Student: What are the two sequences?

Tutor: The target is leucine--tRNA ligase from a Marinimicrobia bacterium, possibly just one domain: MPHLAQELWALSGNKSELTFTDWPNYDENQILSDKLKLAVQINGKRRSEIEVDLNMEENDIKQFAKTDSKIIRYLEEKEIVKEIYVKGRLVNIVVK

The starting binder is an 89-residue miniprotein: DYIIDEAVRVSKLIYRRVMREYPNASYDAQEYLVFANGRRFYEEYLGRNGIDLSDDDLGVLSFRIADLLMAGASDDAMERVFRRFVDAQ

In silico complex, binder last:
């Protein structure tokens, strides 16, 4: 039987890009400053963006993301399963 | 079960590609890439097979599988995770 799953994977835009999923774009001007713009995701979907200091520690970044006004409503009455911080790029919050 | 067996097989392909393409990325970056690419695949594949998971279920499923892959867990462990979401339909 053909591998339908493999065909779907190939068709989902996974060309030589082998990018699978591109990293969020970085801003070159942001690299030259003491601030970073980070995407904030809920269950893998981008819902907000926060700006943090370059030297801010991971736990503080996660807390800042969780208190963002656009994020709070996605956390209401939900359990946080995991918070994933990809340095310089994003925070992904998995909720159920 | 063909649906779950194929989902496990492709999940392992996703993992191997992430490790091949991003061997020097941090653990969290690698885990995120496995999660994100898995999520896109699971949504499309399961959806085509009549299994429409909510965004929350897709997120939890995708994370659980990514976590297992990063830990080197068995195919059986991943099958059990998929089964919980597929059978709840």
């Amino acid at each position: 039987m053909p591998h339908l799953a493999q065909e779907l994977w190939a068709l989902s835009g996974n060309k030589s890009e082998l990018t699978f999923t591109d990293w969020p774009n970085y801003d070159e001007n942001q690299i030259l400053s003491d601030k970073l713009k980070l995407a904030v995701q809920i269950n893998g979907k981008r819902r907000s963006e926060i700006e943090v200091d370059l030297n801010m520690e991971e736990n503080d970044i996660k807390q800042f993301a969780k208190t963002d006004s656009k994020i709070i409503r996605y956390l209401e009455e939900k359990e946080i399963v995991k918070e994933i911080y990809v340095k310089g790029r994003l925070v992904n919050i998995v909720v159920k | 079960d063909y649906i779950i067996d194929e989902a496990v097989r492709v999940s392992k392909l996703i993992y191997r590609r992430v490790m091949r393409e991003y061997p020097n990325a941090s653990y969290d970056a690698q885990e995120y890439l496995v999660f994100a690419n898995g999520r896109r695949f699971y949504e499309e594949y399961l959806g085509r097979n009549g299994i429409d998971l909510s965004d929350d279920d897709l997120g939890v499923l995708s994370f659980r599988i990514a976590d297992l892959l990063m830990a080197g867990a068995s195919d059986d462990a991943m099958e059990r995770v998929f089964r919980r979401f597929v059978d709840a339909q």

Student: Where does it sit?

Tutor: Its first two helices meet a helix and loop of the target around Trp9 and Trp23. Its second and third lie against target strands bearing Gln41, Lys45 and Val94. All structures and outcomes here are computed, not measured. Each round is compared with the parent, the best design so far.

Student: Binder loop residue Tyr22 grazes target Trp23, and Arg48 in helix 2 rests on target Leu8. Are phenylalanine in place of Tyr22 and glutamate in place of Arg48 bad news for binding?

Tutor: Neither good nor bad, by prediction, so the parent stays. Phe22 meets target Phe20 while Glu48 leaves Leu8, perhaps an even trade.

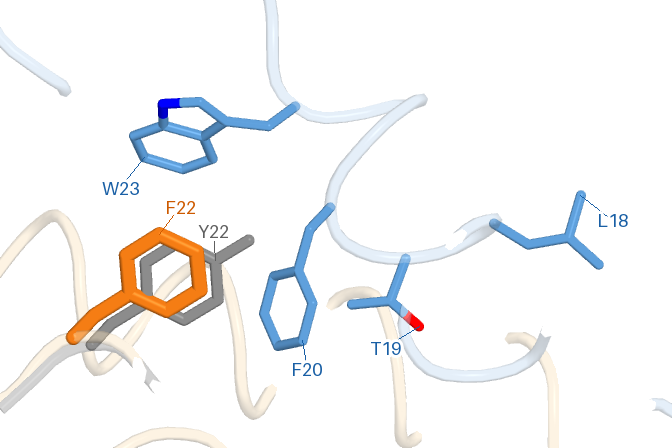
Phenylalanine in place of Tyr22 near target Phe20 and Trp23, with the old side chain gray, the new orange and target residues blue. In every panel, a dashed line is a polar contact in that particular model; the text goes by what most predictions agree on, which may be fewer bonds.

Student: Leu13 in helix 1 brushes target Gln6, and Asp28 in helix 2 lies near the like-charged target Glu58. Predict the consequence of glutamine in place of Leu13 and tryptophan in place of Asp28.

Tutor: Probably far weaker engagement. No reliable pose emerges, so contacts cannot show which substitution is responsible.

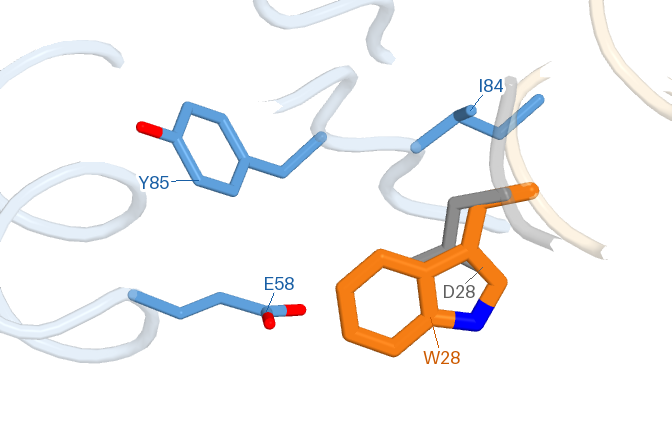
Tryptophan in place of Asp28, beside target Glu58, Ile84 and Tyr85.

Student: In helix 2, Ala36 touches target Thr21, and Glu44 target Leu8. What follows from proline in place of Ala36 and lysine in place of Glu44?

Tutor: Decline, predicted to be steep, with no dependable pose. Proline lacks the backbone hydrogen-bond donor a helix needs, making it a plausible but unproven cause.

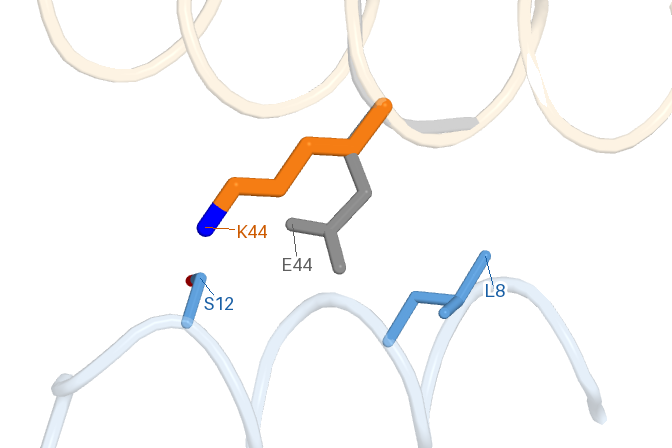
Lysine in place of Glu44 near target Leu8 and Ser12, laid onto the parent's pose.

Student: Tyr22 still skims target Trp23, and Phe41 in helix 2 lies against target Ala5 and Trp9. Are serine in place of Tyr22 and aspartate in place of Phe41 bad news?

Tutor: Yes, predicted binding weakens. Neither new residue holds a contact, the binder shifts, and helix 1 loses its packing on target Ala5 and Trp9. That greasy patch probably suits a ring better than a charge.

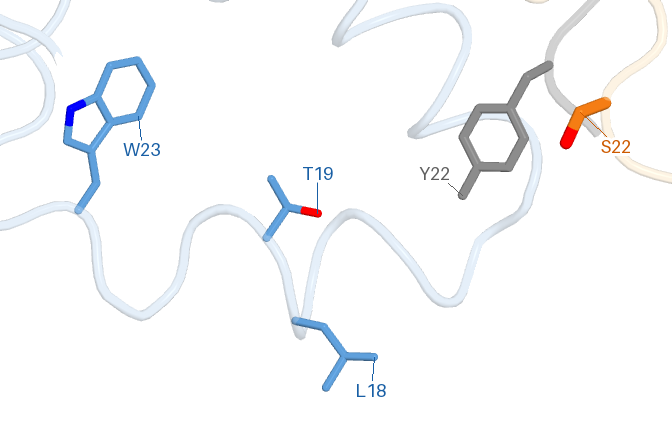
Serine in place of Tyr22, near target Leu18, Thr19 and Trp23.

Student: Val10 in helix 1 also covers that patch. Tyr32 in helix 2 hydrogen-bonds to target Gln41 and nestles against Val86, Leu90 and Asn92. Predict the effect of aspartate in place of Val10 and leucine in place of Tyr32.

Tutor: Probably much weaker engagement, with the pose left uncertain. Burying aspartate is costly and leucine cannot make tyrosine's hydrogen bond, so either could be responsible.

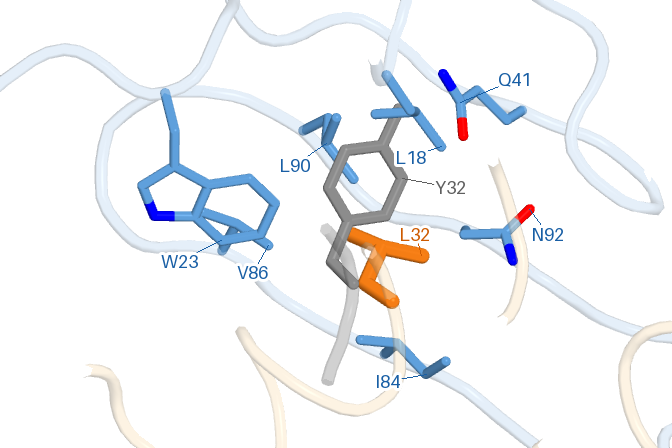
Leucine in place of Tyr32, among target Gln41, Val86, Leu90 and Asn92.

Student: Tyr2 in helix 1 grazes target Pro2, His3 and Leu4, and Glu31 in helix 2 grazes target Lys82. What change comes from arginine in place of Tyr2 and aspartate in place of Glu31?

Tutor: None to speak of is predicted, and the parent stays. Arg2 finds no lasting partner. Asp31 forms a salt bridge with target Lys82, perhaps offset by packing lost on target Leu4, Phe20 and Trp23.

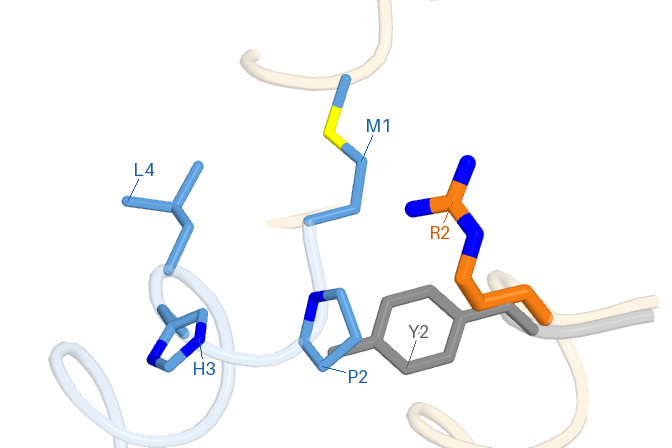
Arginine in place of Tyr2, beside target Met1 through Leu4.

Student: Phe35 in helix 2 covers target Asn43, Gly44, Asn92 and Val94. Phe63 in helix 3 covers target Val81, Lys82 and Val94. Are tyrosine in place of Phe35 and valine in place of Phe63 bad news?

Tutor: Yes, very bad for predicted binding. Tyr35 hydrogen-bonds to the target backbone at Asn43 and Gly44 but leaves Asn92, and Val63 misses target Val81. The new bonds apparently cannot repay the lost packing.

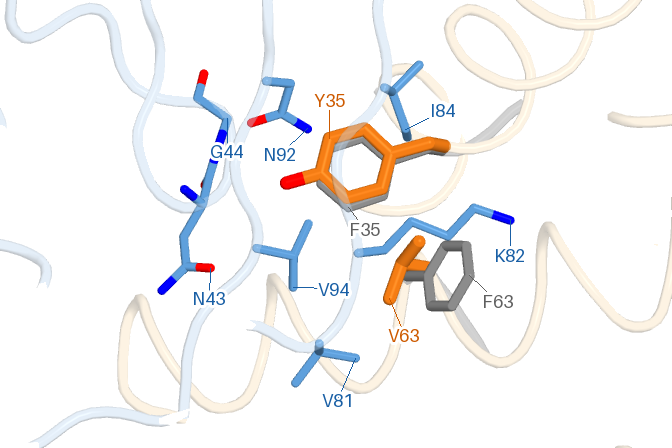
Tyrosine in place of Phe35 and valine in place of Phe63, near target Asn43, Gly44, Val81 and Val94.

Student: With Tyr22 beside target Trp23 and Phe63 on those same three residues, predict the effect of phenylalanine in place of Tyr22 and leucine in place of Phe63.

Tutor: Probably far stronger engagement, and this becomes the parent. Phe22 meets target Phe20. Leu63 keeps the old ring's partners, while binder Glu31 and Asp67 both form salt bridges with target Lys82. Leucine may fill the site while leaving room for those pairings, though it arrives with Phe22.

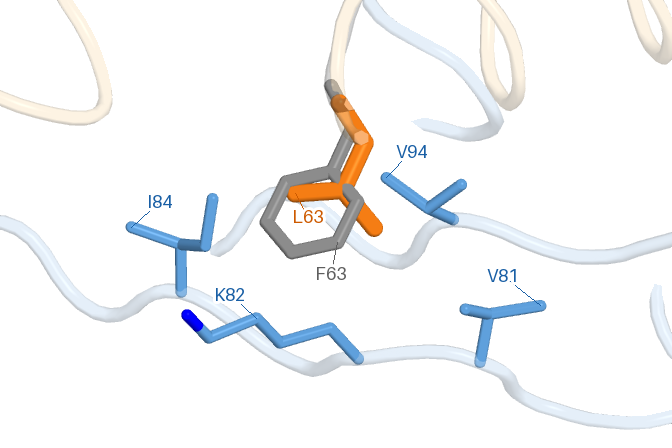
Leucine in place of Phe63, against target Val81, Lys82 and Val94.

Student: Glu6 in helix 1 has no stable contact, and Leu63 sits on target Val81, Lys82 and Val94. A verdict on aspartate in place of Glu6 and phenylalanine in place of Leu63?

Tutor: Decline, and a large one by prediction. Asp6 touches target Ala5. Phe63 keeps leucine's partners, but binder Glu31 loses target Lys82 and Ile84, and Phe35 loses target Val94. Since Phe22 remains, this supports the inference that leucine fits better.

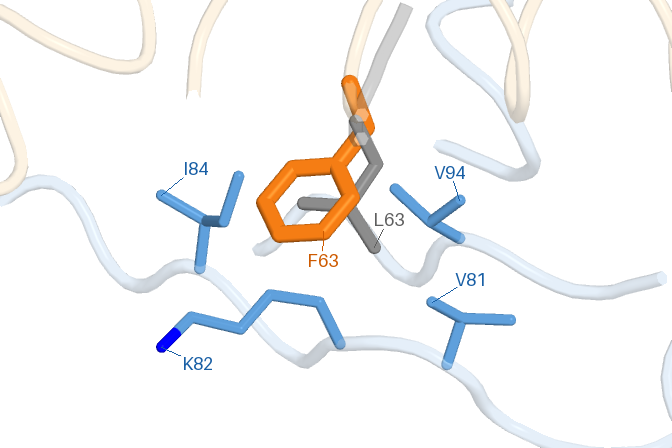
Phenylalanine in place of Leu63, among target Val81, Lys82, Ile84 and Val94.

Student: Asp1 at the binder's tip holds no contact, and Arg40 in helix 2 brushes target Glu17. Are serine in place of Asp1 and aspartate in place of Arg40 bad news?

Tutor: No, predicted binding improves, and both carry forward. Ser1 stays free, Asp40 skims target Ser12, Gly13 and Ser16, and target Trp23 gains binder Phe22 while losing Tyr32. These contacts offer no clear explanation.

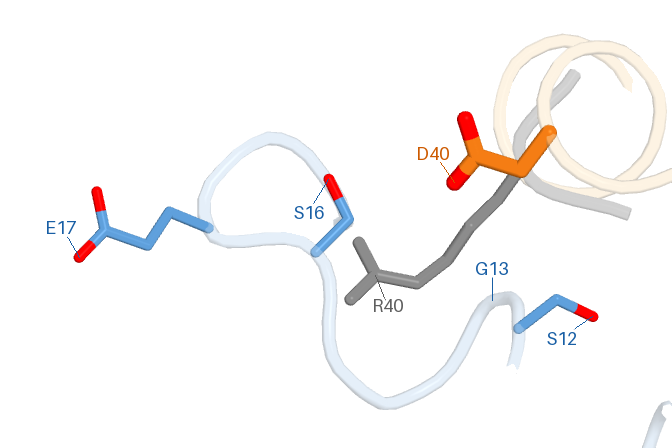
Aspartate in place of Arg40, near target Ser12, Gly13, Ser16 and Glu17.

Student: Glu21 in helix 1 has no regular partner, while Phe35 spans target Asn43, Gly44, Asn92 and Val94. Predict the effect of arginine in place of Glu21 and leucine in place of Phe35.

Tutor: Probably far weaker engagement, without a trustworthy pose. Both variants that replace Phe35 fare badly, suggesting its flat, nonpolar ring suits this surface, though neither isolates it.

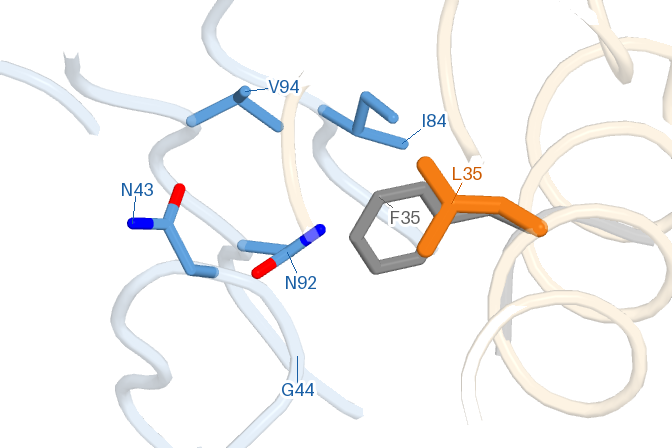
Leucine in place of Phe35, near target Asn43, Gly44, Asn92 and Val94.

Student: Asp28 remains near target Glu58, and Tyr45 in helix 2 now lacks a lasting contact. A verdict on histidine in place of Asp28 and arginine in place of Tyr45?

Tutor: Decline, predicted to be large. The binder shifts, His28 only brushes target Ile84, Tyr85 and Val86, and Arg45 finds no partner. The contacts leave the cause open, but removing a like charge evidently guarantees no gain.

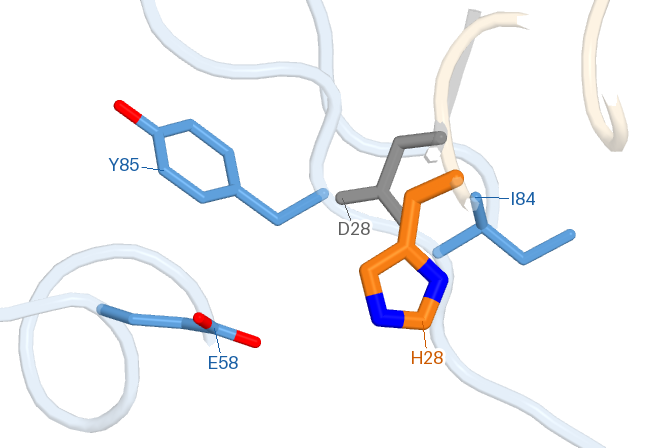
Histidine in place of Asp28, beside target Glu58, Ile84 and Tyr85.

Student: Leu13 now holds no contact, and Leu63 retains target Val81, Lys82 and Val94. Are arginine in place of Leu13 and threonine in place of Leu63 bad news?

Tutor: Yes, predicted binding drops. Arg13 stays unpaired, Thr63 misses target Val81, and the pose moves, with binder Phe35 leaving target Asn43. Threonine may be too short, as valine seems to be.

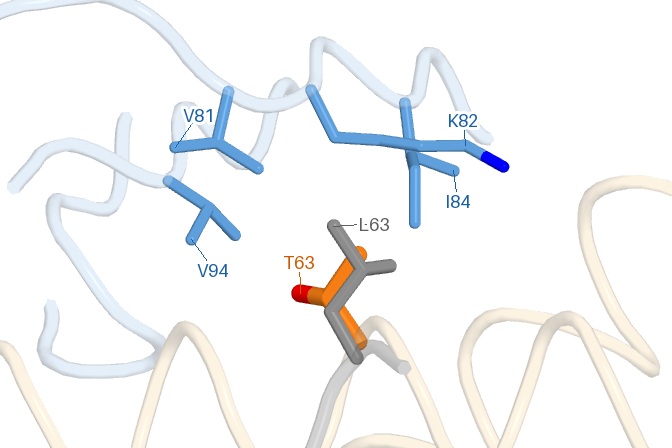
Threonine in place of Leu63, near target Val81, Lys82 and Val94.

Student: Arg17 in helix 1 leans on target Trp9. Arg39 in helix 2 hydrogen-bonds to target Asn43's backbone and lies against the like-charged Lys45. Predict the effect of phenylalanine in place of Arg17 and glutamate in place of Arg39.

Tutor: Probably weaker engagement. Phe17 keeps Trp9, but Glu39 loses the hydrogen bond, and target Lys45 pairs with binder Glu43 instead of Asp55. That bond and the original pairing may outweigh relief from repulsion.

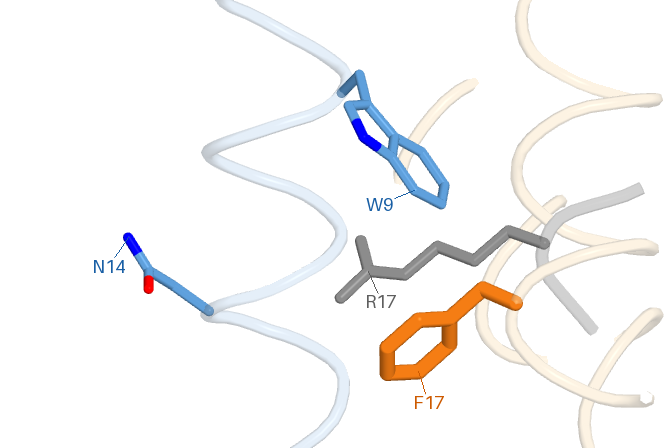
Phenylalanine in place of Arg17, near target Trp9 and Asn14.

Student: Phe22 rests on target Trp23, and Asp55 in helix 3 forms salt bridges with target Lys45 and Arg47. A verdict on methionine in place of Phe22 and alanine in place of Asp55?

Tutor: Decline, a sharp one in the prediction. Met22 keeps Trp23 and adds target Phe20, whereas Ala55 merely grazes target Asn43. The missing salt bridges are the likelier cause.

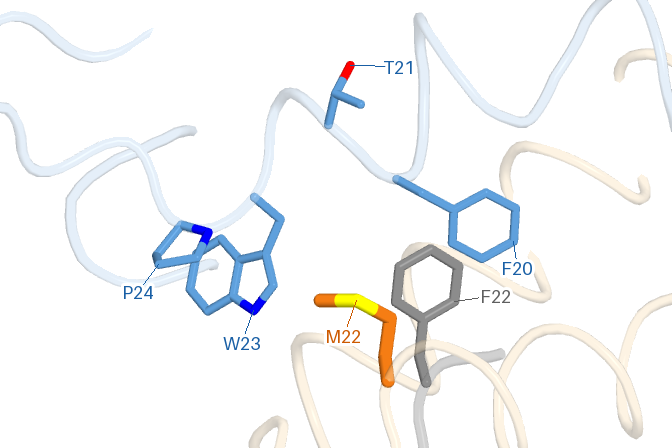
Methionine in place of Phe22, beside target Phe20 and Trp23.

Student: Binder loop residue Ile51 has no firm contact, and Arg64 in helix 3 sits near the like-charged target Lys96. Are valine in place of Ile51 and tyrosine in place of Arg64 bad news?

Tutor: No, predicted binding strengthens, making this the parent. Val51 stays clear, and Tyr64 lightly touches target Val81 and Lys96. Removing the repulsion plausibly helps, although valine could contribute indirectly.

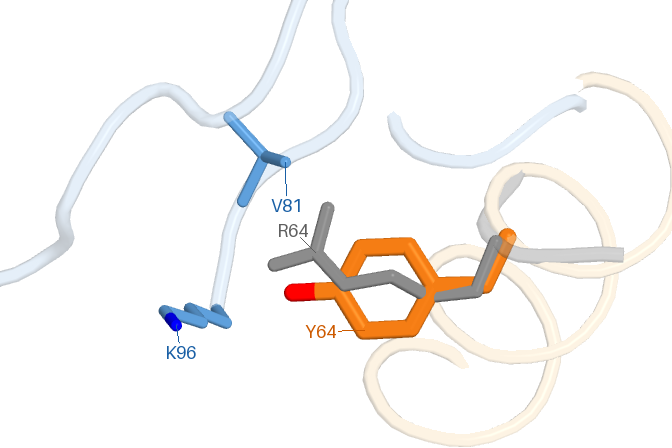
Tyrosine in place of Arg64, near target Val81 and Lys96.

Student: Arg9 in helix 1 skims target Gln6, and Tyr32 still bonds to target Gln41 amid Val86, Leu90 and Asn92. Predict the effect of tyrosine in place of Arg9 and serine in place of Tyr32.

Tutor: Probably far weaker engagement, and no pose is credible. As with leucine, this suggests the site needs tyrosine's ring and far-reaching hydroxyl, although a second substitution clouds both cases.

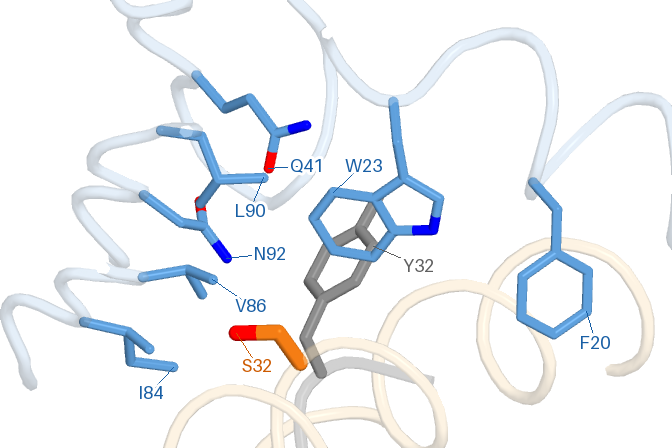
Serine in place of Tyr32, among target Gln41, Val86, Leu90 and Asn92.

Student: Glu6 now touches target Pro2, and Leu63 still covers target Val81, Lys82 and Val94. A verdict on arginine in place of Glu6 and alanine in place of Leu63?

Tutor: Decline, predicted to be severe. Arg6 pairs with target Glu7, but Ala63 reaches only Val94 and the binder shifts. Alanine probably leaves the site underfilled.

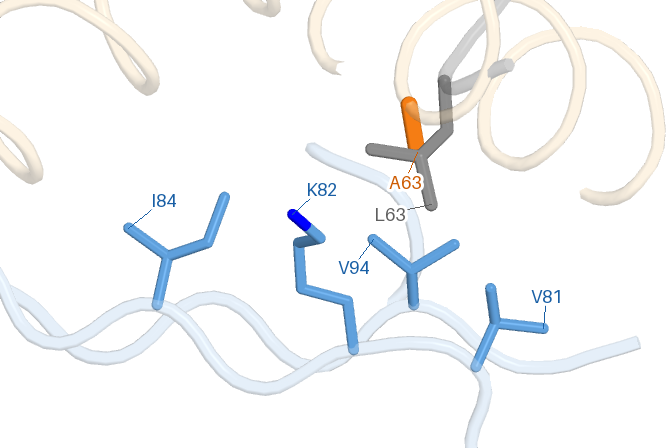
Alanine in place of Leu63, near target Val81, Lys82 and Val94.

Student: Which design comes out best?

Tutor: The parent carrying Ser1, Phe22, Asp40, Val51, Leu63 and Tyr64, predicted to bind far better than the start, with a confidently modelled interface: SYIIDEAVRVSKLIYRRVMREFPNASYDAQEYLVFANGRDFYEEYLGRNGVDLSDDDLGVLSLYIADLLMAGASDDAMERVFRRFVDAQ

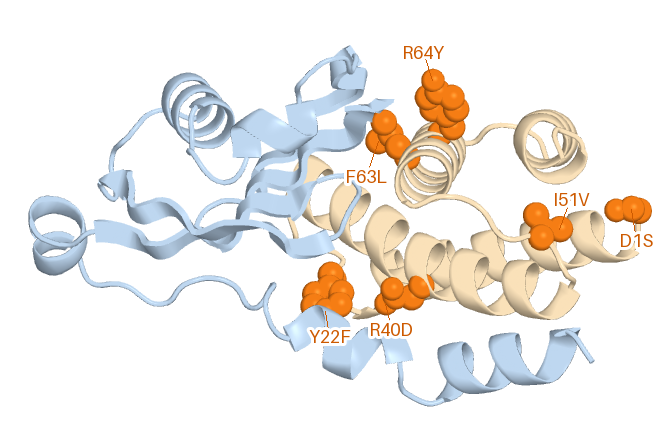
The final complex, with the target pale blue, the binder pale orange and side chains that differ from the start as orange spheres.

Student: What does this target want from a binder?

Tutor: With the caution that substitutions come in pairs, the predictions favor nonpolar packing on its strands: binder Tyr32 bonded to target Gln41, Phe35 over target Gly44 and Val94, and Leu63 reaching target Val81. Binder Phe22 and Phe41 add rings against target Trp23 and Trp9, respectively.

Around that core they favor acids facing the target's positive charges, with binder Asp55 at Lys45 and Arg47, Asp56 at Lys78, and Glu31 and Asp67 at Lys82. They also favor keeping binder Arg39's hydrogen bond and an uncharged residue at binder position 64.

They discourage replacing binder Tyr32 or Phe35, going smaller or bulkier than leucine at position 63, putting aspartate on the target's Ala5 and Trp9 patch, and placing proline inside helix 2.